# Fitting a helical minibinder to the toxin RelE

This site on the bacterial addiction module toxin RelE posed a problem of mixed chemistry: aromatic and aliphatic side chains lay among lysines, arginines and glutamates. A binder had to cover the greasy surface without stranding charges away from water or a partner.

Target sequence: MINRHCCITRNRRTRIFANRWFAKFAAKEKISDATLADAVHRAESGLIDADLGSGLIKQRLAREGGGKSGGYRTILIFRSGGRAIFVFAFAKSAKANLSAAELKVYRKAARIMLELGDGEIETEVEAGRLVEVKDDEQG

Starting minibinder, 72 residues: LKAYLERKSRAALQSFQNFLDAVDELEEEEEEEARRRRRRRRRRRRRRRRSYAARMILIKMNQLMEIREQLQ

Every structure and every effect on binding here was a computational prediction, not a measurement. Changes always refer to the binder, and target residues are identified as such.

## 1. p.Arg47Ser, p.Arg55His and p.Leu58Glu

Once these changes were introduced into helix 2, the predicted interaction persisted about unaltered. Leu58 had packed against target Met113, Glu124, Arg129 and Leu130, of which Glu58 kept only Arg129. Ser47, however, hydrogen-bonded to target Glu120, and His55 removed a like charge beside target Arg129. Gains and losses may have cancelled, and the starting sequence remained the working design.

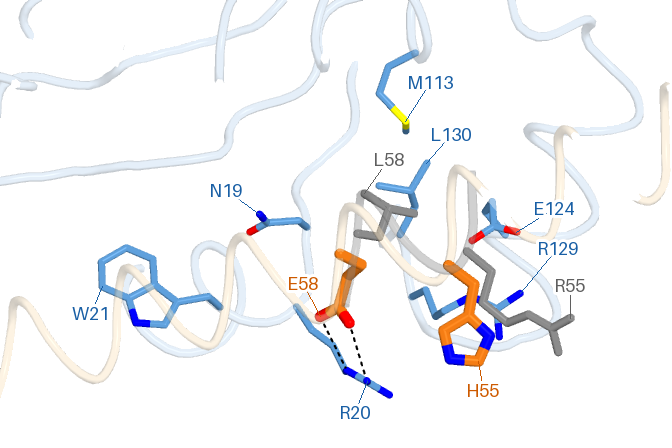
Changes p.Leu58Glu and p.Arg55His near target Met113 and Arg129, with old side chains gray, new ones orange and target residues blue. Only one of the repeated predictions is pictured each time, with dashes for its possible hydrogen bonds; the text counts only contacts that most of the models share.

## 2. p.Arg55Trp, p.Leu64Tyr and p.Glu66Phe

For this binder, the trio hindered predicted binding. Leu64 had rested on target Tyr106, whereas Tyr64 hydrogen-bonded to target Glu102. Trp55 stayed against target Arg129, and Phe66 only grazed the surface. The binder shifted, and its Leu13 and Gln17 lost their packing on target Val105, suggesting that added bulk on one helix had unseated the other.

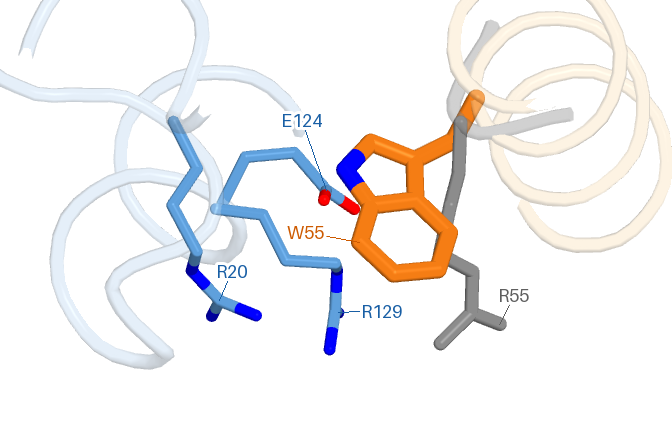
Change p.Arg55Trp near target Glu124 and Arg129, with the old binder laid onto the new pose.

## 3. p.Phe16Tyr and p.Leu20Val

The computed verdict on this pair was strongly destabilizing for binding. Both original helix 1 residues had covered target Val105, with Leu20 also reaching target Lys108 and Ala109. The candidate could not be placed reliably. A hydroxyl is costly to bury, and valine is shorter than leucine and less suited to helices, so either change might have been responsible.

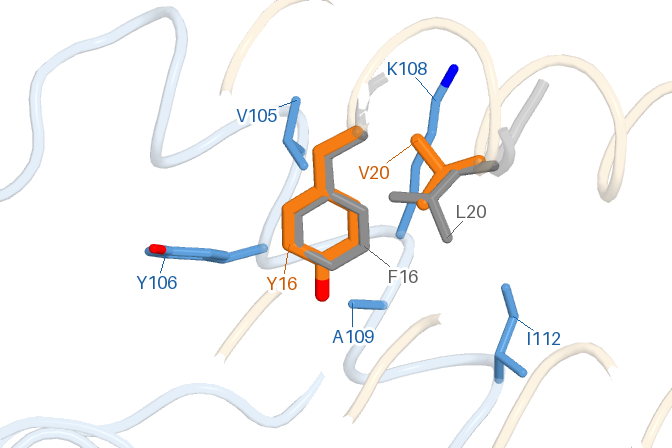
Changes p.Leu20Val and p.Phe16Tyr near target Val105, Lys108 and Ala109.

## 4. p.Asp24His, p.Ile57Leu and p.Leu64Lys

For this candidate, the modelled interface bound far worse. Asp24 had formed salt bridges with target Lys108 and Arg111, Ile57 had fitted against target Ala109, Ile112 and Met113, and Leu64 had met target Tyr106. No dependable arrangement emerged, but lost charge pairing, altered shape and a lysine on nonpolar surface were all plausible costs.

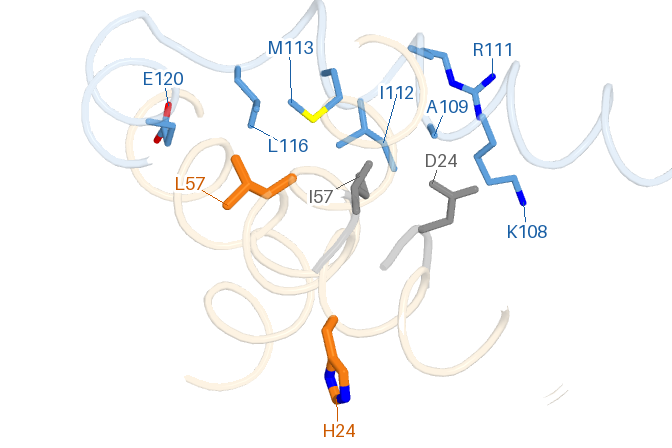
Changes p.Asp24His and p.Ile57Leu near target Lys108, Arg111 and Ile112, overlaid on the earlier pose.

## 5. p.Leu13Ala, p.Ala54Ser and p.Met65Leu

On this target, the combination was computed to be a probable impairment. Leu13 had covered target Ala101, Glu102 and Val105, while Ala13 scarcely reached the last. Ser54 added a hydrogen bond to target Glu124, and Leu65 kept methionine's packing on target Trp21 and Phe88. The lost helix 1 packing may have outweighed the polar gains.

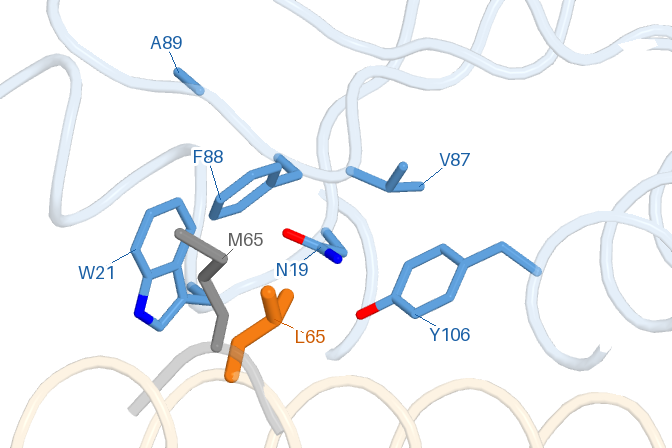
Change p.Met65Leu beside target Trp21 and Phe88.

## 6. p.Arg55Asn and p.Met65Ile

Incorporating these changes was predicted to reduce affinity sharply. Arg55 had lain against target Arg129 and Met65 against target Trp21 and Phe88, but the new complex was too uncertain to read. Both replacements favor helices less than the originals, which perhaps unsettled helix 2.

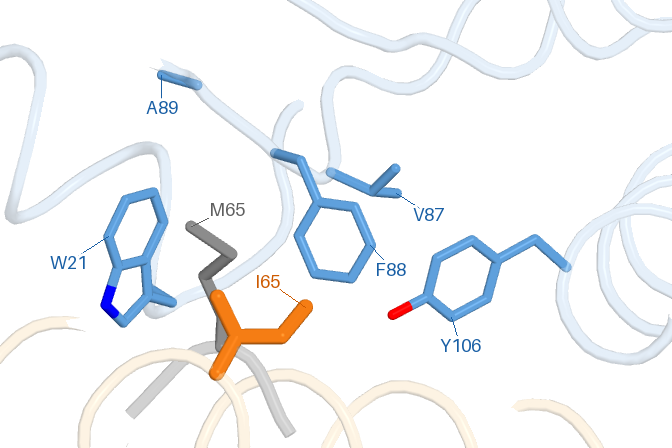
Change p.Met65Ile near target Trp21 and Phe88, overlaid on the earlier pose.

## 7. p.Arg50Leu

Once this change was introduced, predicted binding stayed about level. Arg50's hydrogen bond to the backbone of target Glu115 disappeared, and Leu50 merely brushed that region. Binder Asp24 also lost its salt bridge to target Arg111. Neither link appeared essential.

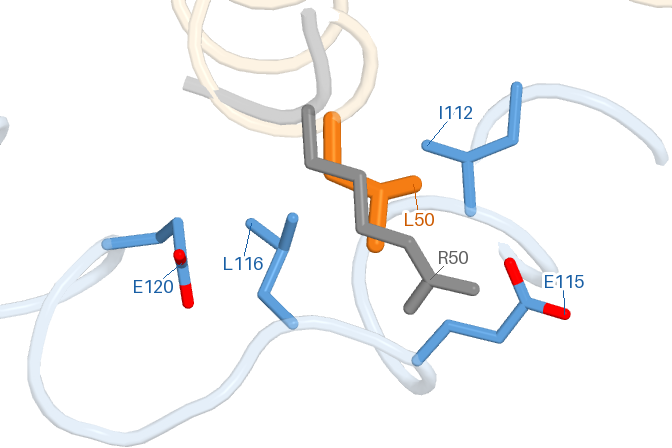
Change p.Arg50Leu near target Ile112, Glu115 and Leu116.

## 8. p.Gln17Ala, p.Arg50Asn and p.Asn62Asp

For this binder, the set was roughly binding-neutral in the prediction. Ala17 largely gave up glutamine's contact with target Val105. Asn50 traded the bond to target Glu115 for packing on target Leu116 and Glu120. Asp62 lost packing on target Trp21 but kept the hydrogen bond to its backbone. These modest exchanges apparently balanced.

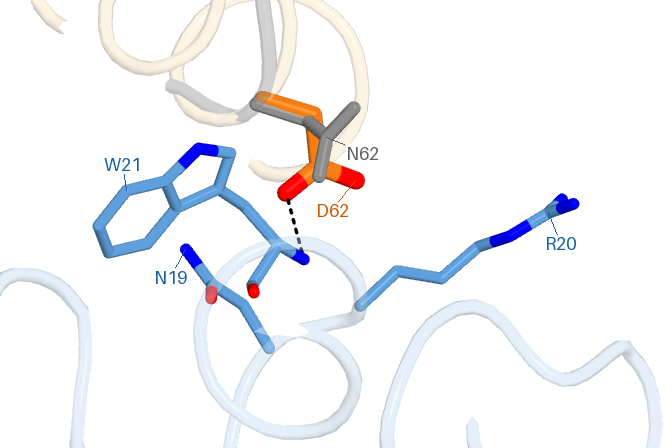
Change p.Asn62Asp beside target Asn19, Arg20 and Trp21.

## 9. p.Arg55Lys

The computed verdict on this change was about neutral for binding. Lys55 packed on target Arg129 as arginine had. The close approach of like charges was gone, but the side chain remained positive, which may have limited any benefit.

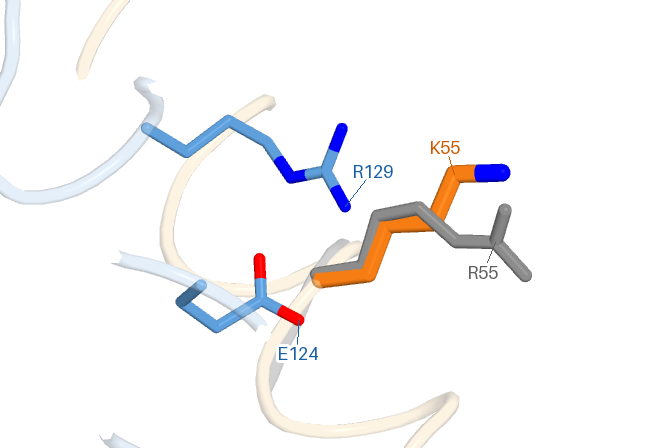
Change p.Arg55Lys near target Glu124 and Arg129.

## 10. p.Leu1Asp, p.Met65Ala and p.Arg68Tyr

For this candidate, the modelled interface bound better, and it became the working design. Arg68 had formed a salt bridge with target Glu102. Tyr68 hydrogen-bonded to that glutamate instead and packed against both it and target Phe88. Ala65 still touched target Trp21 and Phe88, while position 1 had no lasting contact before or after. Tyrosine's ring and hydroxyl plausibly suited this mixed patch, perhaps with alanine making room, although no change was isolated.

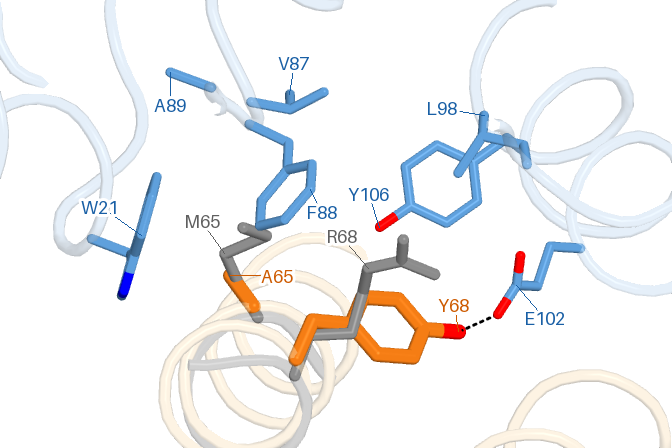
Changes p.Arg68Tyr and p.Met65Ala near target Trp21, Phe88 and Glu102.

## 11. p.Asn62Asp

Alone, this change was computed to be a probable wash and was not kept. Like asparagine, Asp62 packed on target Trp21 and bonded to its backbone. It also contacted target Arg20 and hydrogen-bonded to target Asn19, but the cost of stripping water from a carboxylate may have offset that.

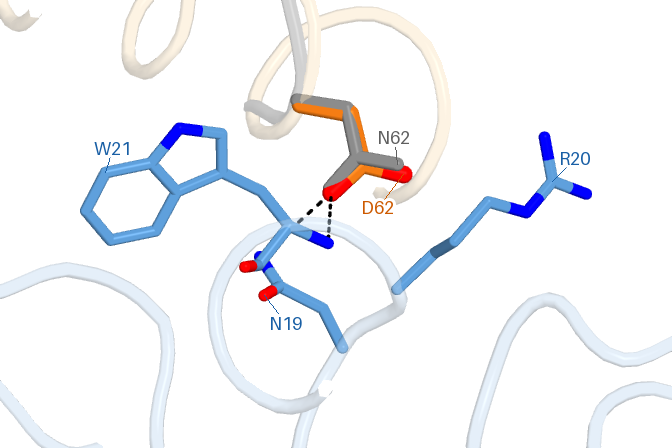
Change p.Asn62Asp with target Asn19, Arg20 and Trp21.

## 12. p.Leu13Ile and p.Met61Phe

Incorporating this pair was predicted to boost affinity, and both changes entered the working design. Met61 had touched target Val87 and Tyr106. Phe61 kept those and reached target Ile77, Phe88 and Ala109, spanning strand and helix. Ile13 exchanged target Val105 for Tyr106, and binder Phe16 gained target Tyr106 and Ala109. The broad, rigid ring at 61 probably filled a hydrophobic hollow more completely, though the credit belonged to the pair.

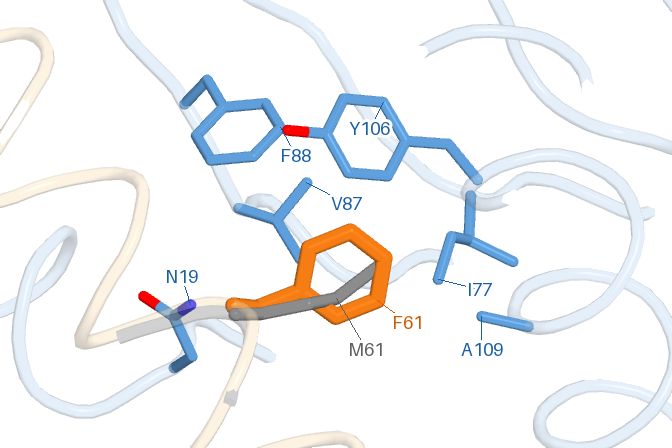
Change p.Met61Phe among target Ile77, Val87, Phe88, Tyr106 and Ala109.

## 13. p.Arg50Thr, p.Leu58Arg and p.Leu64Trp

Once these changes were introduced, the predicted interaction weakened greatly, leaving no trustworthy placement. Arg50 had paired with target Glu120, Leu58 had packed by target Met113 and Arg129, and Leu64 had rested on target Phe88 and Tyr106. Arginine at 58 may have been repelled where glutamate had been tolerated, and tryptophan may have crowded position 64.

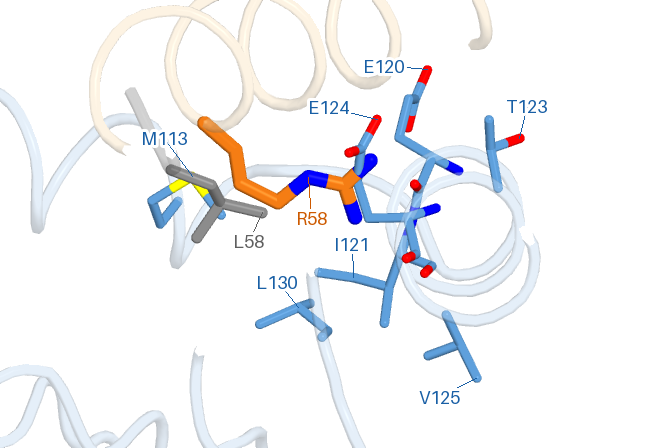
Change p.Leu58Arg near target Met113, Glu124 and Leu130, overlaid on the earlier pose.

## 14. p.Leu20Gln, p.Asn62His and p.Leu64Asn

For this binder, the three changes hindered predicted binding. Gln20 kept target Val105 but lost Lys108, and Asn64 surrendered the packing on target Phe88 and Tyr106. His62 preserved the bond to the backbone of target Trp21, while binder Ile13 lost its packing. Replacing two interface leucines with polar amides seemed the likeliest cost.

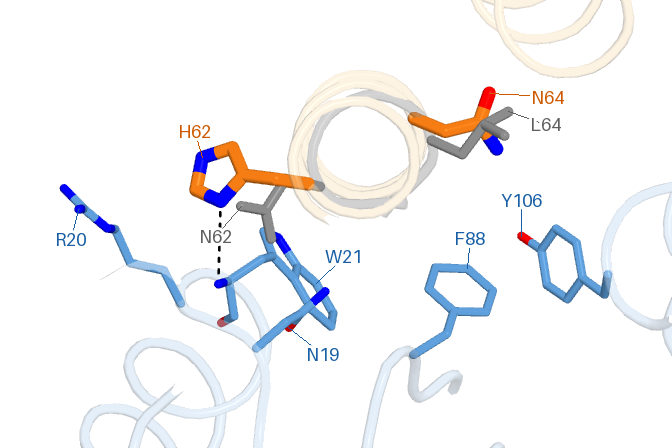
Changes p.Asn62His and p.Leu64Asn near target Trp21, Phe88 and Tyr106.

## 15. p.Glu29Ala

The computed verdict on this change was stabilizing for binding, and it joined the working design. Neither Glu29 nor Ala29 held any steady contact with the target, so the interface did not explain the gain. Alanine might have steadied helix 1 by easing repulsion within a run of glutamates.

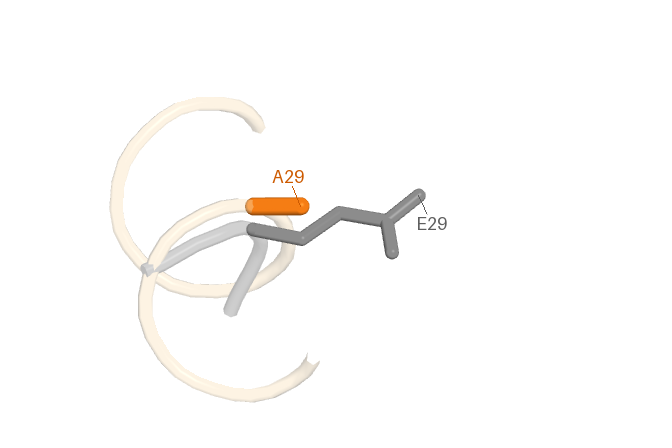
Change p.Glu29Ala, with no target residue near enough to draw.

## 16. p.Arg47His, p.Ile59Gln and p.Asn62Asp

For this candidate, the modelled interface bound about the same, and the working design stood. His47 hydrogen-bonded to target Glu120, which arginine had only skimmed, and Asp62 added a bond to target Asn19. Position 59 stayed at the fringe of target Arg129. The new hydrogen bonds may simply have replaced bonds to water.

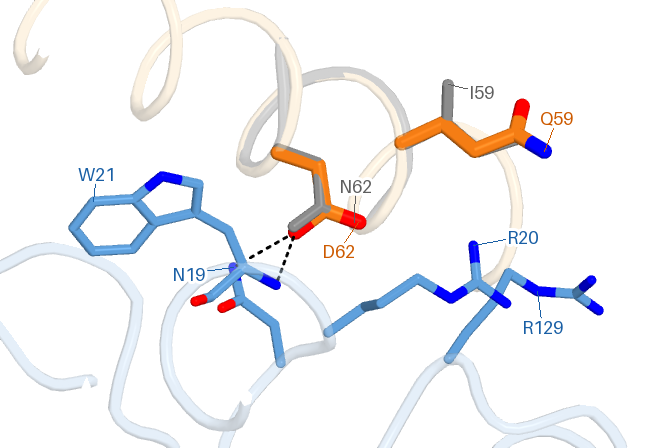
Changes p.Asn62Asp and p.Ile59Gln near target Asn19, Trp21 and Arg129.

## 17. p.Ser9Tyr, p.Ile13Leu and p.Asn62Asp

On this target, the set was computed to be a probable wash and was not adopted. Tyr9 hydrogen-bonded to target Glu102, which serine had hardly reached, and Asp62 again bonded to target Asn19. Leu13 moved from target Tyr106 back to Val105, while binder Phe61 and Leu64 lost target Phe88. Gains at the rim appeared to offset losses in the center.

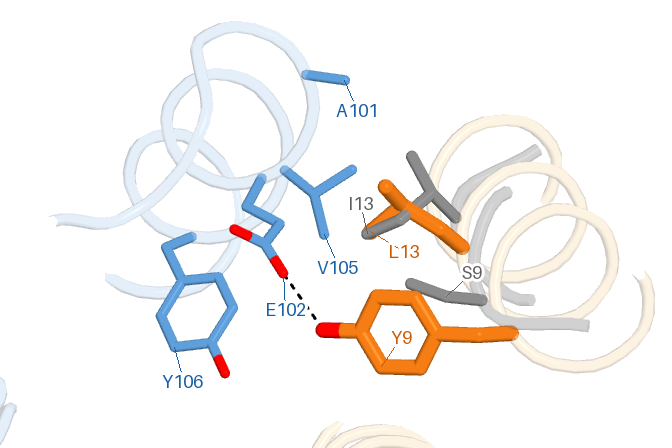
Changes p.Ile13Leu and p.Ser9Tyr near target Ala101, Glu102, Val105 and Tyr106.

## What the target wanted from a binder

The best design was candidate 15, predicted to bind far better than the start. It carried p.Leu1Asp, p.Leu13Ile, p.Glu29Ala, p.Met61Phe, p.Met65Ala and p.Arg68Tyr, and its interface was modelled with confidence.

Final sequence: DKAYLERKSRAAIQSFQNFLDAVDELEEAEEEEARRRRRRRRRRRRRRRRSYAARMILIKFNQLAEIYEQLQ

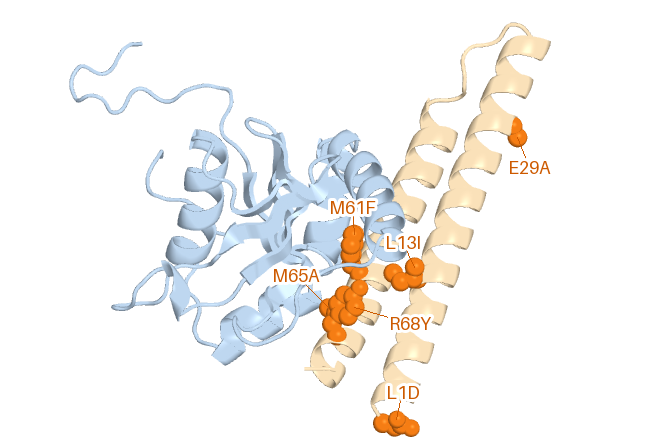
The whole final complex, with the target pale blue, the binder pale orange and side chains that differ from the start as orange spheres.

The predictions favored a hydrophobic face shared by both binder helices. On helix 1, Ile13, Phe16 and Leu20 covered the target helix around Val105 and Tyr106. On helix 2, Ile57, Phe61 and Leu64 extended that cover from target Met113 to Phe88, with a small Ala65 beside target Trp21 and Tyr68 offering both a ring and a hydrogen bond. Because most changes came in groups, these preferences were inferences about combinations.

At the rim, the favored design paired Asp24 with target Lys108, Glu69 with target Lys28, and Asn62 with the backbone of target Trp21, a role aspartate filled about equally well. Binder positions 47, 50 and 55 accepted some substitutions, and extra peripheral hydrogen bonds brought no clear gain.

The predictions disfavored candidates that shrank binder position 13, disturbed Phe16 or Leu20, or put arginine at 58, along with every one that replaced Leu64, whether with an aromatic, charged or polar residue. Overall, they favored keeping the nonpolar core intact and adding aromatic rings only where the target had room for them.